# Changes to a nanobody against a Christensenella DUF2007 protein

The target is a DUF2007 domain-containing protein from Christensenella.

Target sequence: MIPCRRQEILKTPSVQKFSEVKNFLASKQILCDYSIDYRCHTGKCGEMRHLYVRDADYTRACEALRVILGAG

Starting nanobody, numbered sequentially along the chain: QVQLVESGGGLVQAGDSLRLSCAASGRTNIDGPVGWFRQALGKEREFVAVINLFLGNTYYTDSVKGRFTISRDNAKNTVYLQMNSLKPEDTAVYYCARIDAVLDDNPEEEDSYDYWGQGTQVTVSS

The two are predicted to dock like this:
């Protein structure tokens, strides 16, 4: 069985921005997956959050992102 | 898998112009940030400019504002860096890079970038 492909739509160190985008996509019934990388940059370490949608949802997700960006 | 190839570098005189190209190949179905970085001999690699192919917005480091312009072709497979009024301090290896995401808060941070080109040398003689 071939696993479903996914597309990354947001990469952010901000927990607040991550949650806002994830919650907005969820309100549009777009299922999200995520991962967290740990990175050190110039002696400063932190988490980088990656938000994904399924390929089938990519177009709907992008349309929803334009609404968020237009509102802000 | 995305491959990035820079071109257009060379040796020029101060005050001259150059246009760098960054061609992408492979699976580039995400419209997101594409940036230019540069590294002068003995220095850390530094951010130059970024365009977000999804948003169309651009952002520049202060030292190049008004002199450099980042743009894209209609097919969105090539990103350009037009460099005008070149100075000897612009001498560096220029790299293009791509973030494999639609949005990224920190496109000026090199750690945000997933794919890098091999670089093209720009040398500006006085």
């Amino acid at each position: 069985m071939i696993p479903c492909r996914r597309q990354e739509i947001l990469k952010t160190p901000s927990v607040q921005k991550f949650s806002e985008v994830k919650n907005f996509l969820a309100s549009k019934q777009i299922l999200c997956d995520y991962s967290i990388d740990y990175r050190c940059h110039t002696g400063k370490c932190g988490e980088m959050r990656h938000l994904y949608v399924r390929d089938a949802d990519y177009t709907r997700a992008c349309e929803a992102l334009r609404v968020i960006l237009g509102a802000g | 898998q995305v491959q990035l190839v820079e071109s257009g570098g060379g040796l020029v005189q101060a005050g001259d112009s150059l246009r760098l190209s960054c061609a992408a190949s492979g699976r580039t179905n995400i419209d997101g940030p594409v940036g230019w970085f540069r590294q002068a001999l003995g220095k850390e690699r530094e951010f130059v400019a970024v365009i977000n192919l999804f948003l169309g917005n651009t952002y520049y480091t202060d030292s190049v504002k008004g002199r450099f312009t980042i743009s894209r072709d209609n097919a969105k497979n090539t990103v350009y860096l037009q460099m005008n009024s070149l100075k000897p301090e612009d001498t560096a290896v220029y790299y293009c890079a791509r973030i494999d995401a639609v949005l990224d808060d920190n496109p000026e941070e090199e750690d945000s970038y997933d794919y890098w080109g091999q670089g093209t040398q720009v040398t500006v003689s006085s």

Every structure and outcome here is a computed prediction, unconfirmed by experiment.

1. Is the F54L variant predicted to bind the target more tightly than the starting nanobody? Yes, it is. In CDR2, leucine rests against the same target helix residues as phenylalanine did: C62, L65 and R66. The binder's L55 now reaches target R66, its V102 meets C62, and its D104 forms a salt bridge with K11, although its I30 leaves Q7. A smaller hydrophobic side chain may let the loops settle more comfortably against the helix. This variant becomes the working design.

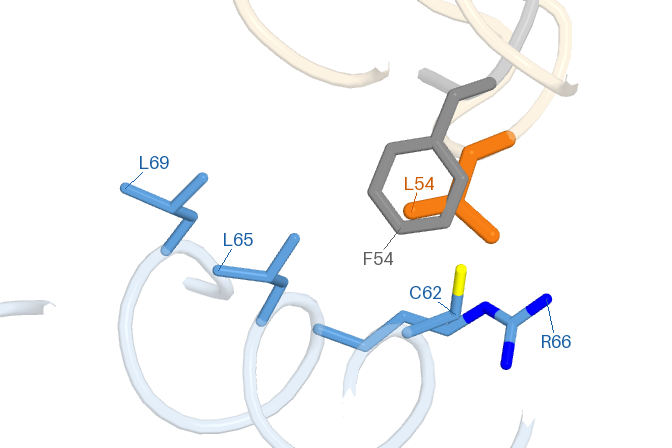
F54L beside target C62, L65, R66 and L69, with the old side chain in gray, the new one in orange and target residues in blue. In every panel, a dashed line is a polar contact in that particular model; the text goes by what most predictions agree on, which may be fewer bonds.

2. What does S112Y do to predicted binding? It impairs binding. This CDR3 position keeps its backbone hydrogen bond to target K11, and the tyrosine adds packing against target P13 and M48. Other contacts come and go, with binder V102 slipping off target L65 and binder D104 no longer lying against target K11. Making room for the ring may cost more than its new contacts return, and serine stays.

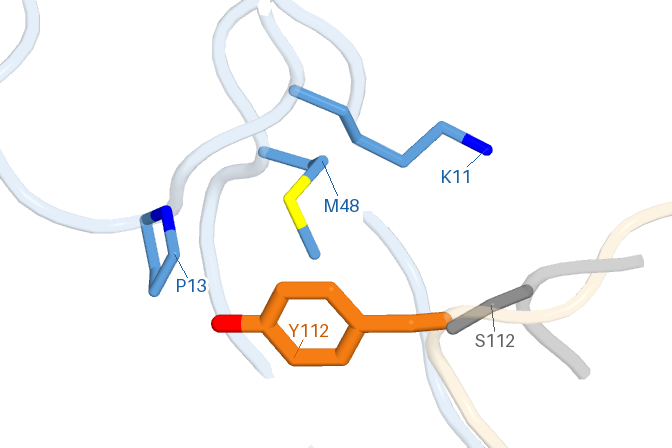
S112Y with target K11, P13 and M48.

3. Suppose P107L were present: would the nanobody be a poorer binder? Yes, it is predicted to be poorer. Neither residue at this CDR3 position makes lasting contact with the target. Elsewhere, binder A101 loses its packing against target K11 and binder V102 against target L65, while binder L54 gains a backbone hydrogen bond to target R66. The effect is presumably indirect, through the shape of the loop. The working design is unchanged.

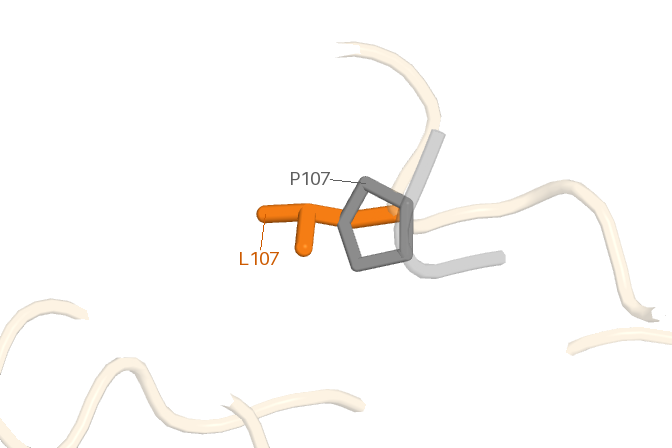
P107L, with no target residue near enough to draw.

4. Is there any binding benefit from N29S, D31F and V102L together? None; the set is a predicted liability, and the variant cannot be placed reliably on the target. In the working design's CDR1, N29 grazes target Q7 and Y58, and D31 hydrogen-bonds to Y58. In CDR3, V102 nestles among target I9, Y58, C62 and L65. Phenylalanine would remove a polar partner for Y58, and leucine might crowd the valine's site, but no single change can be blamed. All are dropped.

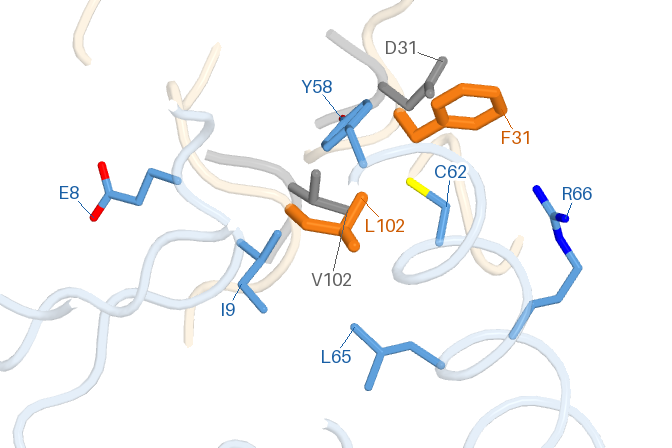
V102L and D31F with target E8, I9, Y58, C62, L65 and R66.

5. Is the variant with D100E, D104E and D114R a gain, a loss or neutral for binding? Neutral, by prediction. Within CDR3, position 100 still only brushes target E8, and E104 preserves the packing and salt bridge that aspartate made with target K11. R114 gives up its position's salt bridge to that lysine, as expected when an acid becomes a base. That bridge appears dispensable, unless the other changes compensate. The working design stays as it is.

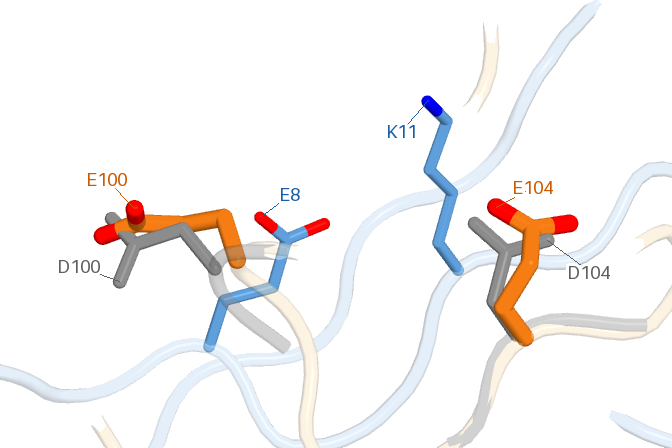
D104E and D100E with target E8 and K11.

6. Does binding drop with N29P and D105E? Yes, predicted binding drops, and no dependable arrangement of the complex emerges. Binder N29 makes only glancing contact, but D105 in CDR3 pairs its backbone with target K11, hydrogen-bonds to T12 and forms a salt bridge with K17. A longer acid might not satisfy all these partners at once, or proline might distort CDR1. This variant cannot separate those possibilities, and neither change is kept.

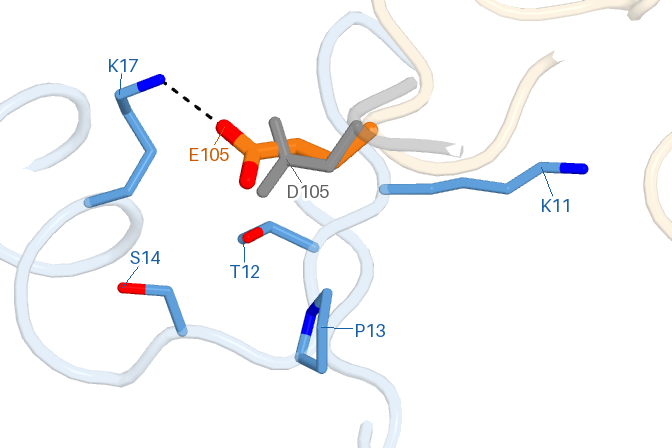
D105E with target K11, T12, P13, S14 and K17.

7. Does the L55R variant bind more tightly than the working design? No; modelled binding is weaker. Leucine in CDR2 lies against target R66, whereas arginine moves to target L69, touching it and hydrogen-bonding to its backbone. Binder V102 also loses packing with target L65, as does binder D105 with target K17. A positive charge may be unwelcome beside R66, whose hydrocarbon stem can accommodate a leucine. L55 stays.

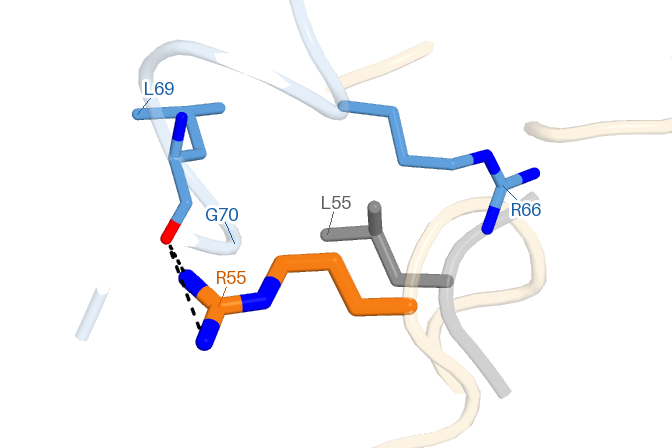
L55R with target R66, L69 and G70.

8. How does E108P affect binding? It is predicted to impair binding, and the nanobody's position on the target becomes uncertain. E108 in CDR3 has no persistent target partner, so direct contacts do not explain the result. Proline restricts the backbone and removes an amide hydrogen, which could disturb the loop that presents the contacting residues. Glutamate is retained.

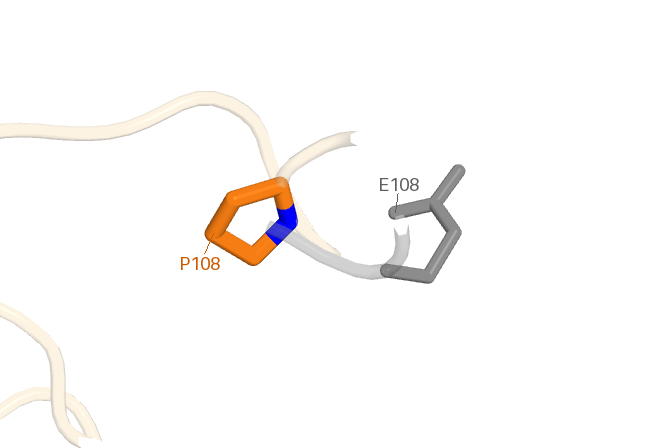
E108P laid onto the earlier design's pose, with no target residue near enough to draw.

9. If S112V were present, would the nanobody bind more poorly? No, it is expected to bind about as well as before. Valine keeps the hydrogen bond to target K11, which uses the binder's backbone and needs no serine hydroxyl. Among other shifts, binder L55 picks up target L69 and binder A101 picks up target L10, while binder D104 loses its hold on K11. A small side chain seems tolerable at 112, but valine brings no advantage and is not adopted.

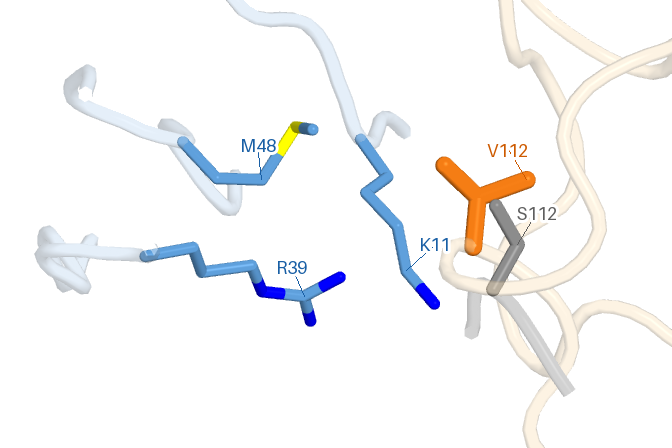
S112V with target K11, R39 and M48.

10. Is there any binding benefit from D31N with N57S? Yes, a predicted benefit. N31 in CDR1 keeps the backbone hydrogen bond to target Y58, though the aspartate's other hydrogen bond and packing disappear. Position 57 in CDR2 has no stable contact before or after, and binder L54 gains a backbone hydrogen bond to target R66. Removing a charge beside the aromatic ring might lower the cost of shedding water, but neither change is tested alone. Both enter the working design.

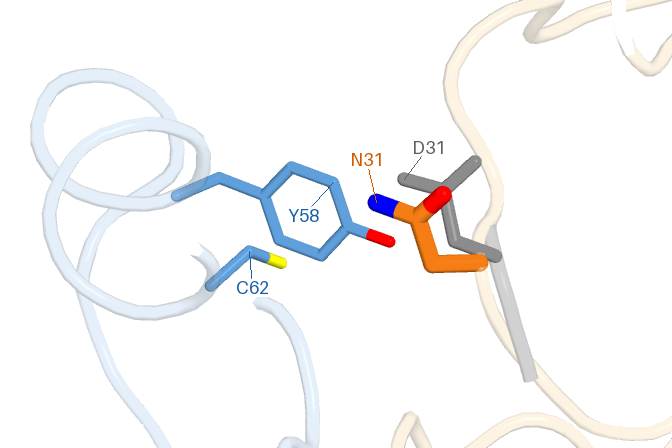
D31N with target Y58 and C62.

11. Do I30T, A101G and S112G amount to a gain, a loss or no difference? A large predicted loss, with no trustworthy model of the complex. In the working design, I30 skims target Y58, A101 sits against target E8 and K11, and the backbone of S112 bonds to K11. Two glycines could loosen CDR3 while removing the alanine's packing, although the threonine may contribute too. None of these changes is carried forward.

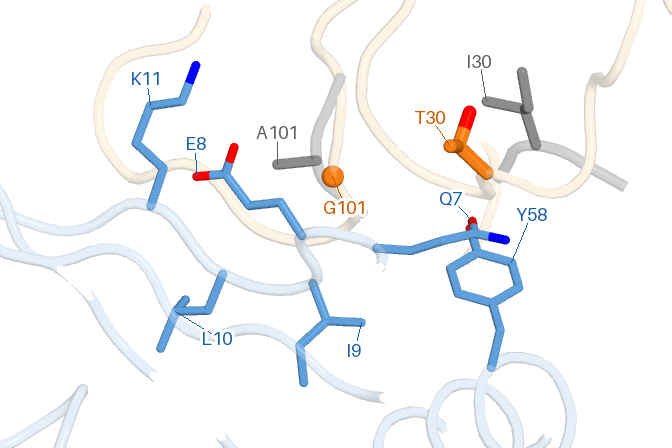
A101G and I30T with target Q7, E8, I9, L10, K11 and Y58.

12. Does V102M make binding drop? Yes, computed binding drops sharply, and the nanobody has no clear placement. Its V102 pairs backbone to backbone with target E8 and fits between I9 on the target's strand and Y58, C62 and L65 on its helix. Methionine is also hydrophobic, so shape is the likely problem. Short, beta-branched valine favors an extended backbone and may fill a space too shallow for a longer chain. Valine stays.

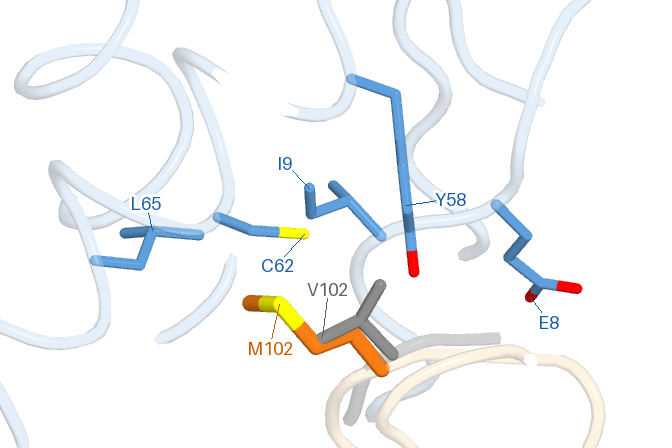
V102M with target E8, I9, Y58, C62 and L65.

13. With D31N and N57S now in place, does P107L give tighter binding? Yes, the prediction is tighter this time. Residue 107 still has no regular target contact. However, binder I30 now meets target Y58, binder N31 meets target C62, and binder V102 adds a backbone bond with target I9. In exchange, the binder loses packing at A101 and V102 and the backbone bond from its D105 to target K11. The reversal from variant 3 suggests that this change depends on the surrounding sequence. P107L joins the working design.

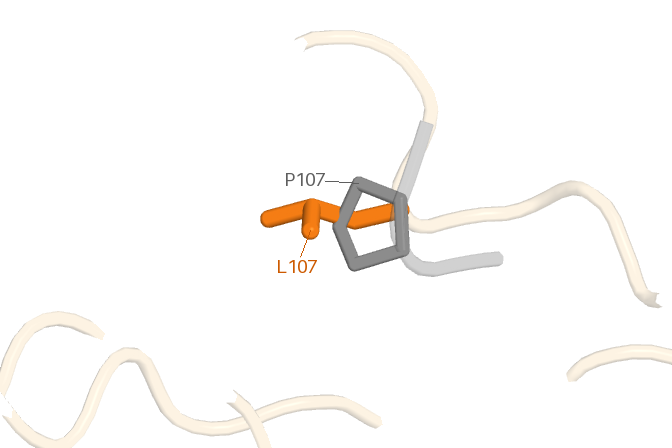
P107L, with no target residue within drawing distance.

14. What do A101L, N106T and S112T do to binding? They severely impair predicted binding and leave the bound arrangement unresolved. In the working design's CDR3, A101 lies against target E8, N106 lightly touches target P13, and S112 bonds through its backbone to target K11. Since valine was tolerated at 112, crowding of the target strand by L101 is a plausible cause, though it is not isolated here. The set is discarded.

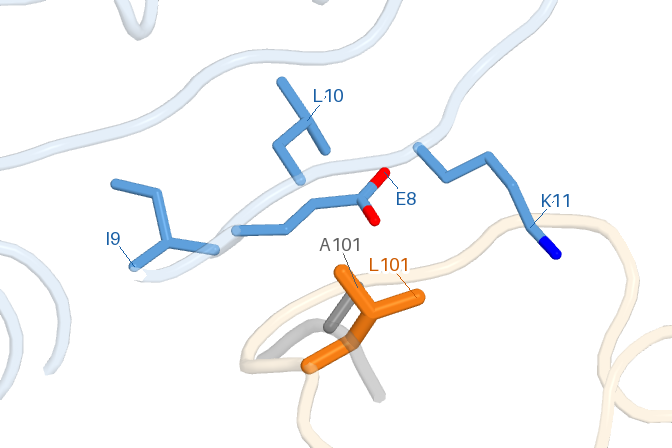
A101L with target E8, I9, L10 and K11.

15. Suppose N31S and V102E were present: would this be a poorer binder? Yes, a far poorer one in the prediction. Binder S31 keeps only the backbone bond to target Y58. Binder E102 pairs its backbone with target I9 and K11 instead of E8 and I9, and loses the valine's packing against I9, Y58 and C62. A carboxylate probably suits this hydrophobic site badly, although CDR1 also loses contacts and N31S may share the blame. Neither change is kept.

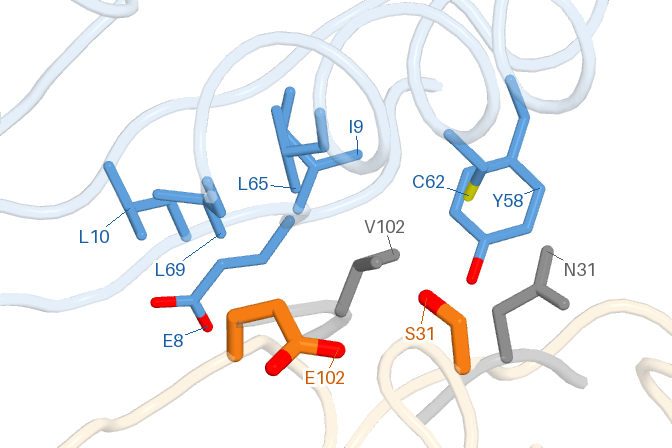
V102E and N31S with target E8, I9, L10, Y58, C62, L65 and L69.

16. Is there any binding benefit from E108P now that it neighbors L107? None; it is a serious predicted liability. Position 108 again makes no sustained contact, but binder V102 loses its backbone bond with target I9, and binder R27 no longer rests on target Q7. These modest shifts hardly explain so large a loss. Together with variant 8, the result suggests that the loop needs the glutamate's charge or backbone freedom. E108 stays.

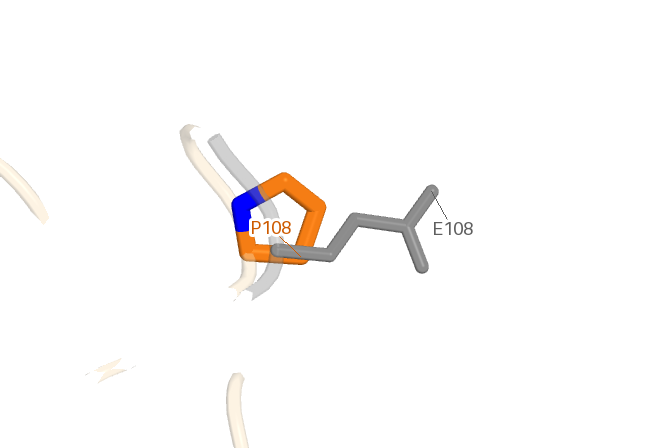
E108P, with no target residue within drawing distance.

17. Is the variant with R27Q, D104A and E109D a gain, a loss or neutral? A predicted gain. In CDR1, R27 touches target Q7 and forms a salt bridge with target D55, but lies near the positive target R5. Glutamine trades those contacts for a hydrogen bond to R5. In CDR3, A104 gives up the salt bridge to target K11, and D109 loses the hydrogen bond to target H41. Relief of charge repulsion may outweigh these losses, though the credit belongs to the set. All three changes are kept.

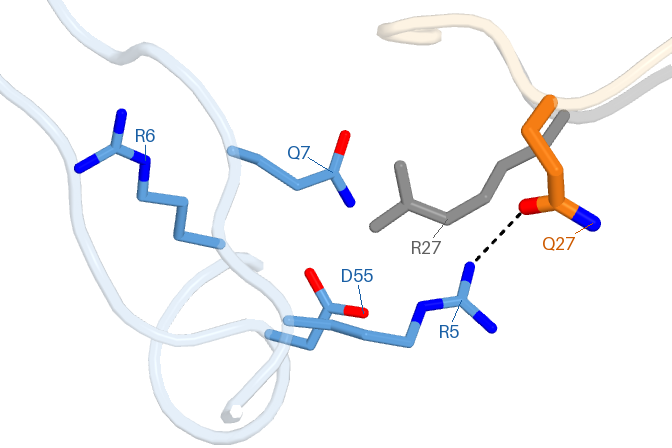
R27Q with target R5, R6, Q7 and D55.

The best design overall carries R27Q, D31N, F54L, N57S, D104A, P107L and E109D, and is predicted to bind far better than the starting nanobody, in a confidently modelled complex.

Final sequence: QVQLVESGGGLVQAGDSLRLSCAASGQTNINGPVGWFRQALGKEREFVAVINLLLGSTYYTDSVKGRFTISRDNAKNTVYLQMNSLKPEDTAVYYCARIDAVLADNLEDEDSYDYWGQGTQVTVSS

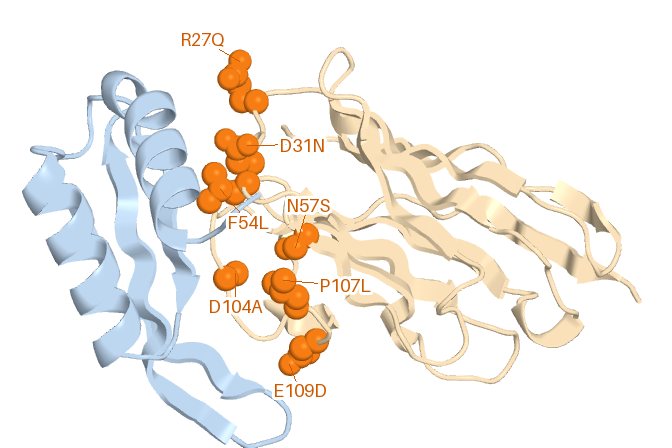
The whole final complex, with the target in pale blue, the binder in pale orange and side chains that differ from the start as orange spheres.

The predictions favor a binder whose CDR3 runs along the target strand from E8 to K11, pairing backbones through binder V102 and L103. Position 102 appears to need a compact hydrophobic side chain for the site formed by target I9, Y58 and C62, while binder L103 covers target L10 and L69. Alanine at 101 and aspartate at 105, which reaches target T12 and K17, look worth keeping, although both were changed only in combination. Binder D111 engages target H41, and individual salt bridges to target K11 seem less important.

At the target helix, the predictions favor leucines at binder positions 54 and 55, against the surface from C62 to L69. In CDR1, the favored combinations put neutral amides at 27 and 31, facing target R5 and Y58. The changes to avoid are longer or charged side chains at 102, arginine at 55, proline at 108 and tyrosine at 112, and probably glycine or a bulky residue at 101. Leucine at 107 is favored only after D31N and N57S, so even a loop position away from the target needs judging in the sequence that will carry it.